Scientist: The target is an ESAT-6-like protein from Nocardia, or possibly one domain of it: MAEGSLQADPAALRQAATDLRGHHFRLHEALSAIRAEHENLAQLWTGPAADHASAVWEELRPRLGQHIDKISEFATSLTTTANTLTEQDDQNADTVTSTTSSLDLP

The starting binder is this nanobody, numbered sequentially along its chain: QVQLVESGGGLVRTGGSLRLSCAASGSIFRNYFVKWYRQAPGLQREWIATISDDDVTRYASSVEGRFTGSRENEETVYLYLNNLEPEDTAVYYCEVTDTRTLEAYWGQGTQVTVSS

Colleague: The structures here are computed rather than measured, so read every effect on binding as a prediction.

Scientist: The first step is R58W. The binder's R58, in CDR2, lies against the target's F25 and E29, making a salt bridge with the latter. True or false: predicted binding changes very little.

Colleague: False; it deteriorates, and the variant has no reliable docked position. Tryptophan cannot pair with the negative charge of E29, and its rigid rings may fit poorly where a flexible chain lay. The starting design remains the parent sequence, the best so far and the basis for the next substitution.

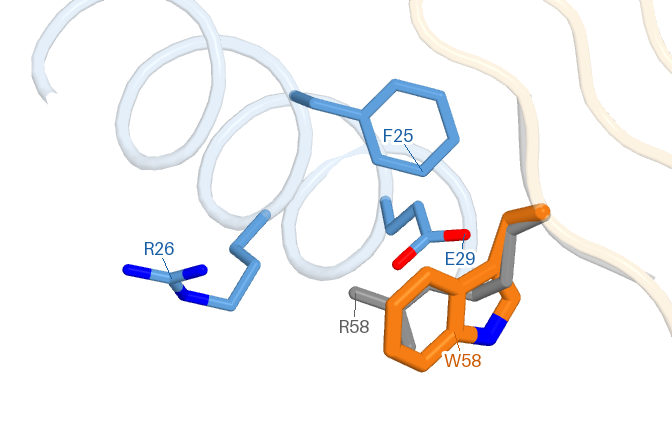
R58W, laid onto the earlier design's pose, near the target's F25, R26 and E29, with the old side chain gray, the new one orange and target residues blue. Here and below, any dashes link polar atoms that lie close in one sampled model; a bond that most other predictions lack is treated as absent in the text.

Scientist: The binder's N31, in CDR1, has no consistent contact with the target. Does N31V leave predicted binding unchanged?

Colleague: No, it goes down, so N31 stays. The variant's placement is uncertain, and the contacts don't explain the loss. A branched, nonpolar valine might alter the loop's shape.

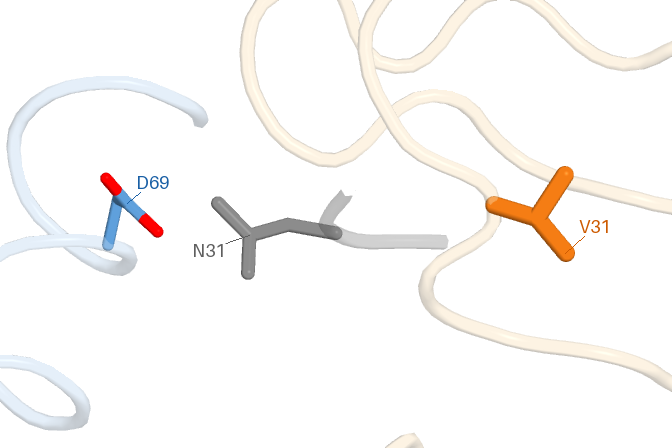
N31V, laid onto the earlier design's pose, with the target's D69.

Scientist: In CDR3, the binder's E95 forms a salt bridge with the target's R35. Would you expect E95Y to loosen the hold?

Colleague: Yes, it loosens in the prediction, and no dependable arrangement of the complex emerges. Tyrosine is larger and neutral, so it probably gives up the attraction to R35 while demanding more room. The parent sequence keeps E95.

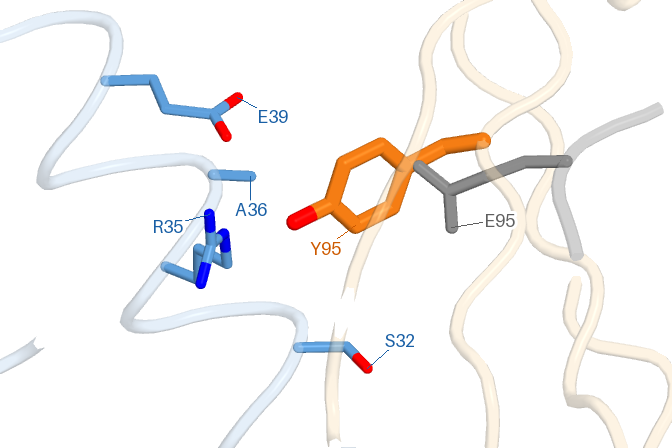
E95Y with the target's S32, R35, A36 and E39.

Scientist: The binder's L102, also in CDR3, nestles against the target's H28, L31, R61 and G65. True or false: L102I makes little difference to modeled binding.

Colleague: False; it improves, and L102I enters the parent sequence. Isoleucine still meets L31, R61 and G65, but exchanges H28 for R35. Both side chains are hydrophobic and equal in size, so branching nearer the backbone likely gives a better fit.

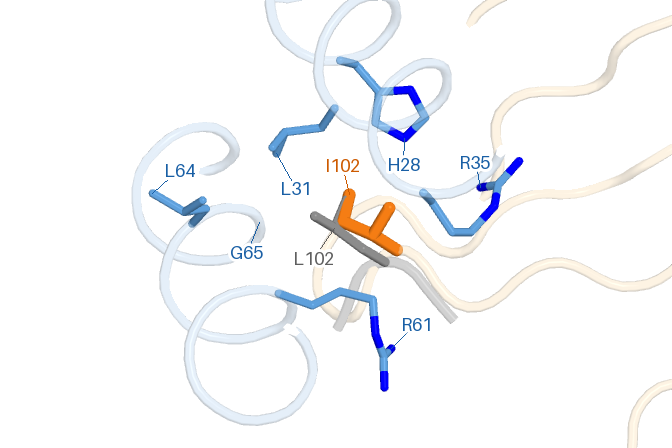
L102I with the target's H28, L31, R35, R61, L64 and G65.

Scientist: The binder's D53, in CDR2, sits close to another negative charge, the target's D69. Does D53N leave computed binding where it is?

Colleague: No, it goes up, and D53N is carried forward too. N53 hydrogen-bonds to the target's S72, and the binder's K35 gains a salt bridge with the target's E29. The neutral amide plausibly relieves the repulsion while preserving aspartate's shape and ability to make polar contacts.

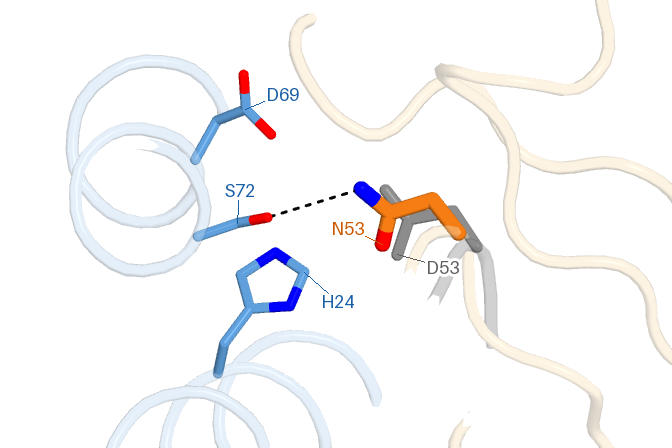
D53N with the target's H24, D69 and S72.

Scientist: Next door, the binder's S52 touches the target's F25. Would you expect S52F to weaken the grip?

Colleague: Yes, predicted binding is far weaker, and the variant cannot be placed with confidence. Two aromatic rings can stack well, but only given space, and serine may already fill what there is beside F25. S52 stays.

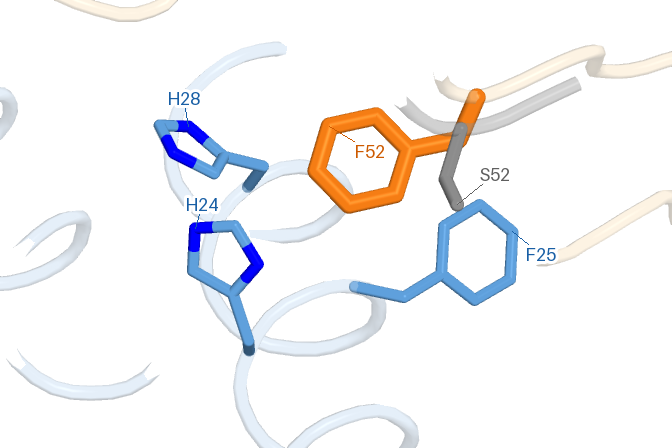
S52F with the target's H24, F25 and H28.

Scientist: The binder's F33, in CDR1, rests against the target's H24, F25 and H28. True or false: F33I barely changes predicted binding.

Colleague: False; it deteriorates sharply, so F33 is kept. Isoleucine reaches only H28, and the binder's T97 loses both its contact with H28 and a hydrogen bond to the target's R35. Hydrophobicity alone seems insufficient here: a broad, flat ring can span target rings that a shorter, branched chain cannot.

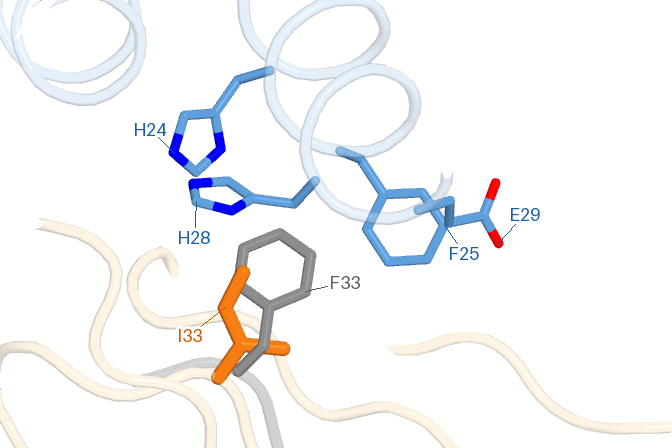
F33I with the target's H24, F25, H28 and E29.

Scientist: In CDR3, the binder's R100 makes a backbone-to-backbone hydrogen bond with the target's Q66, leans on D69, and forms salt bridges with D69 and E73. Does R100Y leave modeled binding unchanged?

Colleague: No, it goes down, and R100 remains. Tyrosine only lies against Q66, and the binder's I102 loses a backbone hydrogen bond to the target's R35. That second change suggests the bulky ring disturbs how the loop sits.

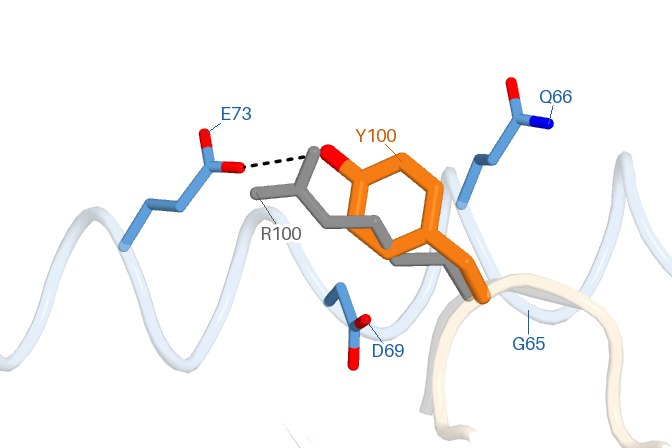
R100Y with the target's G65, Q66, D69 and E73.

Scientist: The binder's I102 has that backbone bond to the target's R35, and contacts L31, R35, R61 and G65. Would you expect I102Y to loosen the hold?

Colleague: Yes, the predicted hold is much looser, with no trustworthy binding arrangement. A site that accepts leucine and isoleucine may be too tight for a long, rigid ring with a polar tip. I102 stays.

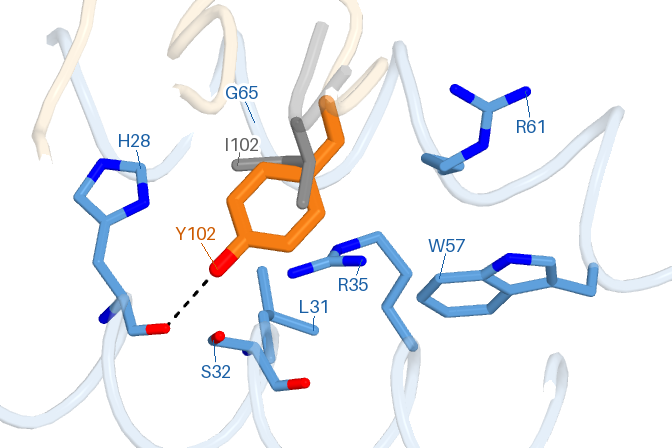
I102Y with the target's H28, L31, S32, R35, W57, R61 and G65.

Scientist: R100E reverses the charge of the binder arginine that pairs with the target's D69 and E73 and bonds to Q66 through its backbone. True or false: predicted binding changes very little.

Colleague: True, and the parent sequence stays as it is. E100 loses those interactions and brings a like charge near D69. The binder's K35 also loses its bridge to the target's E29, and the binder's T97 its contact with the target's H28. The contacts don't explain this tolerance, but it suggests that R100's salt bridges contribute little overall.

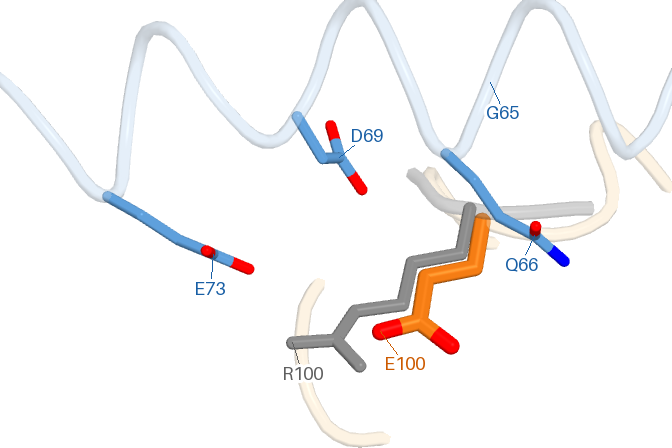
R100E with the target's G65, Q66, D69 and E73.

Scientist: Does E95W, replacing the binder glutamate that is salt-bridged to the target's R35, leave computed binding unchanged?

Colleague: No, it drops steeply, and the variant's position on the target is unresolved. Like tyrosine, tryptophan removes the charge and adds bulk, so either could be responsible. E95 is retained.

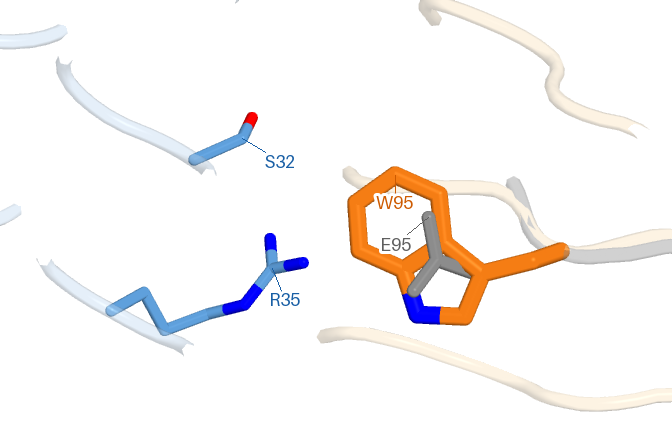
E95W, laid onto the earlier design's pose, with the target's S32 and R35.

Scientist: The binder's T50, in CDR2, sits against the target's F25. Would you expect T50W to weaken the grip?

Colleague: Yes, greatly, according to the prediction, which finds no convincing way to dock it. Tryptophan probably crowds the space that F25 occupies beside the small threonine. The parent sequence keeps T50.

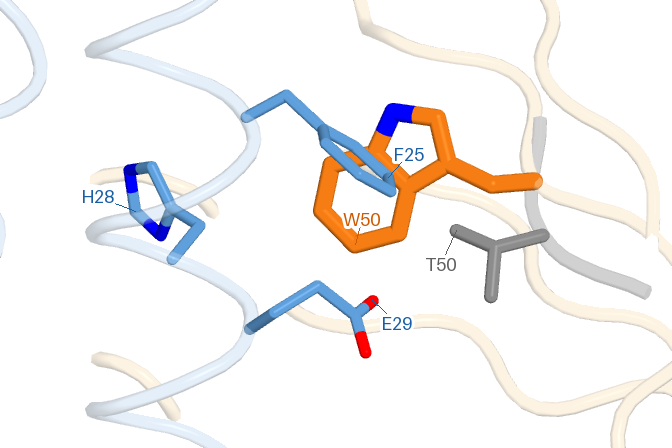
T50W with the target's F25, H28 and E29.

Scientist: R100N puts a short, neutral amide in place of the binder arginine that engages the target's Q66, D69 and E73. True or false: modeled binding hardly moves.

Colleague: True, so R100 stays. N100 touches Q66 and hydrogen-bonds to D69, while the binder's K35 loses its salt bridge with the target's E29. With arginine, glutamate and asparagine about equal, tyrosine's trouble looks more like a matter of shape than of charge.

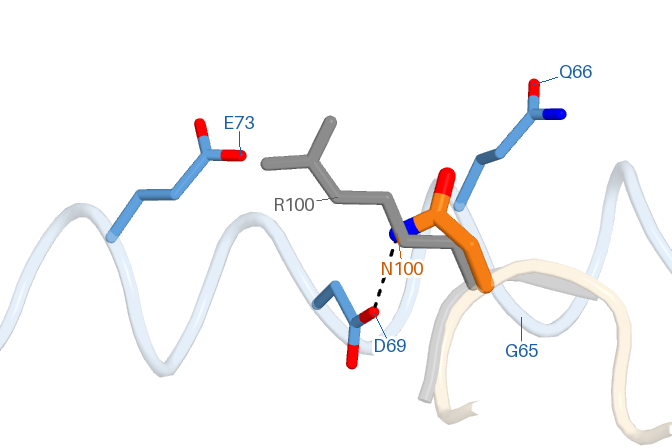
R100N with the target's G65, Q66, D69 and E73.

Scientist: Does S52I, at the binder serine that touches the target's F25, leave predicted binding unchanged?

Colleague: No, it falls a long way, and the docking is again uncertain. Isoleucine and phenylalanine differ in shape, but both are larger than serine and lack its hydroxyl. The position seems to need something small, perhaps also polar, and S52 remains.

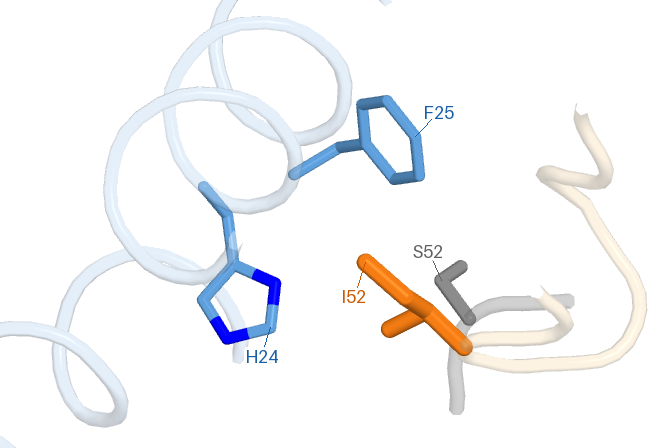
S52I with the target's H24 and F25.

Scientist: The binder's T97, in CDR3, contacts the target's H28 and hydrogen-bonds to R35. Would you expect T97E to loosen the hold?

Colleague: No, it tightens the predicted hold greatly, and T97E joins L102I and D53N in the parent sequence. E97 forms a salt bridge with R35 and hydrogen bonds with the target's H28 and S32, and the binder's K35 gains a hydrogen bond to S32. Glutamate's reach and charge apparently let it link these polar residues, outweighing its closeness to the target's negative E29.

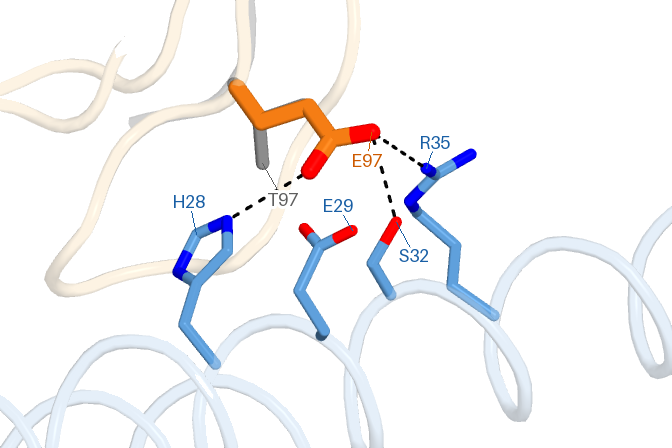
T97E with the target's H28, E29, S32 and R35.

Scientist: Now take I102Y with E97 in place. The binder's I102 still fits against the target's L31, R35, R61 and G65, with its backbone bonded to R35. True or false: computed binding changes very little.

Colleague: False; it deteriorates severely, and the complex has no well-defined geometry. The same result in both backgrounds supports the idea that tyrosine doesn't fit this site. I102 is kept.

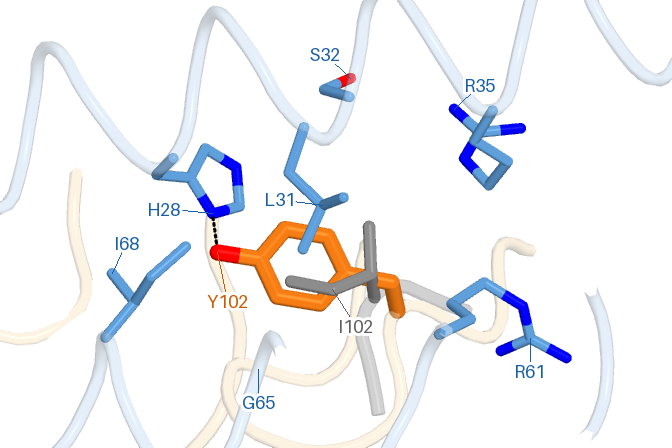
I102Y with the target's H28, L31, S32, R35, R61, G65 and I68.

Scientist: The binder's V56, in CDR2, lies against the target's R21 and F25. Does V56L leave predicted binding unchanged?

Colleague: No, it goes down, so V56 stays. Leucine touches the same residues, but the binder's K35 loses its salt bridge to the target's E29, and the binder's E97 is no longer near E29. The longer side chain may shift the binder, though the contacts don't settle the cause.

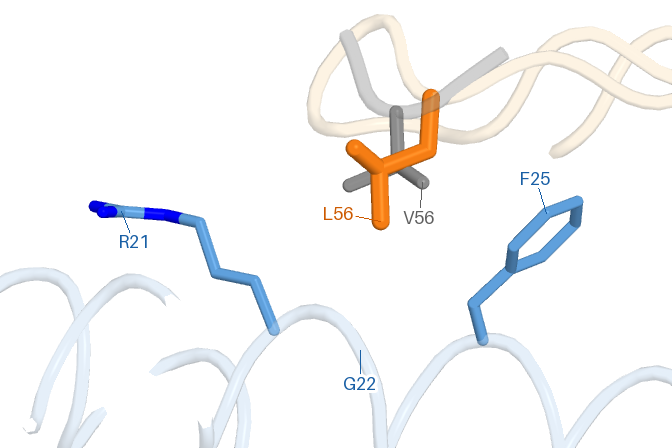
V56L with the target's R21, G22 and F25.

Scientist: Which design comes out best overall?

Colleague: The one with D53N, T97E and L102I, which has a confidently modeled interface and is predicted to bind far better than the starting nanobody: QVQLVESGGGLVRTGGSLRLSCAASGSIFRNYFVKWYRQAPGLQREWIATISNDDVTRYASSVEGRFTGSRENEETVYLYLNNLEPEDTAVYYCEVEDTRTIEAYWGQGTQVTVSS

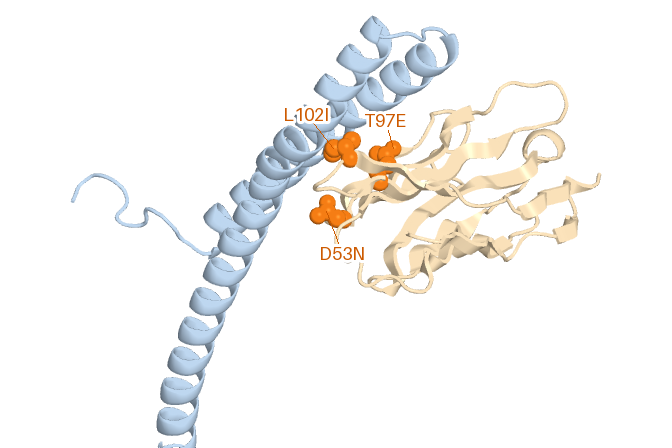
The whole final complex, with the target pale blue, the binder pale orange and the side chains that differ from the start as orange spheres.

Scientist: What does this target want from a binder?

Colleague: The predictions favor a close fit around the target's helical face at H24, F25 and H28. On the binder, that means an aromatic ring at 33, small side chains at 50 and 52, valine over leucine at 56, and arginine over tryptophan at 58.

They favor glutamates at binder positions 95 and 97, both pairing with the target's R35, with E97 also bonding to the target's H28 and S32. Binder position 102 does best with a compact, branched hydrophobic residue against the target's L31, R35, R61 and G65, and position 53 with a neutral amide that bonds to the target's S72. Salt bridges from the binder's K35, D54 and E103 to the target's E29, R21 and R61, respectively, add to the modeled interface, though none is tested by substitution.

Binder position 100 tolerates either charge or a neutral amide. The predictions argue against large rings at binder positions 50, 52, 58, 95, 100 and 102, isoleucine at 33 or 52, a negative charge at 53, and valine at 31, even though that position makes no consistent contact.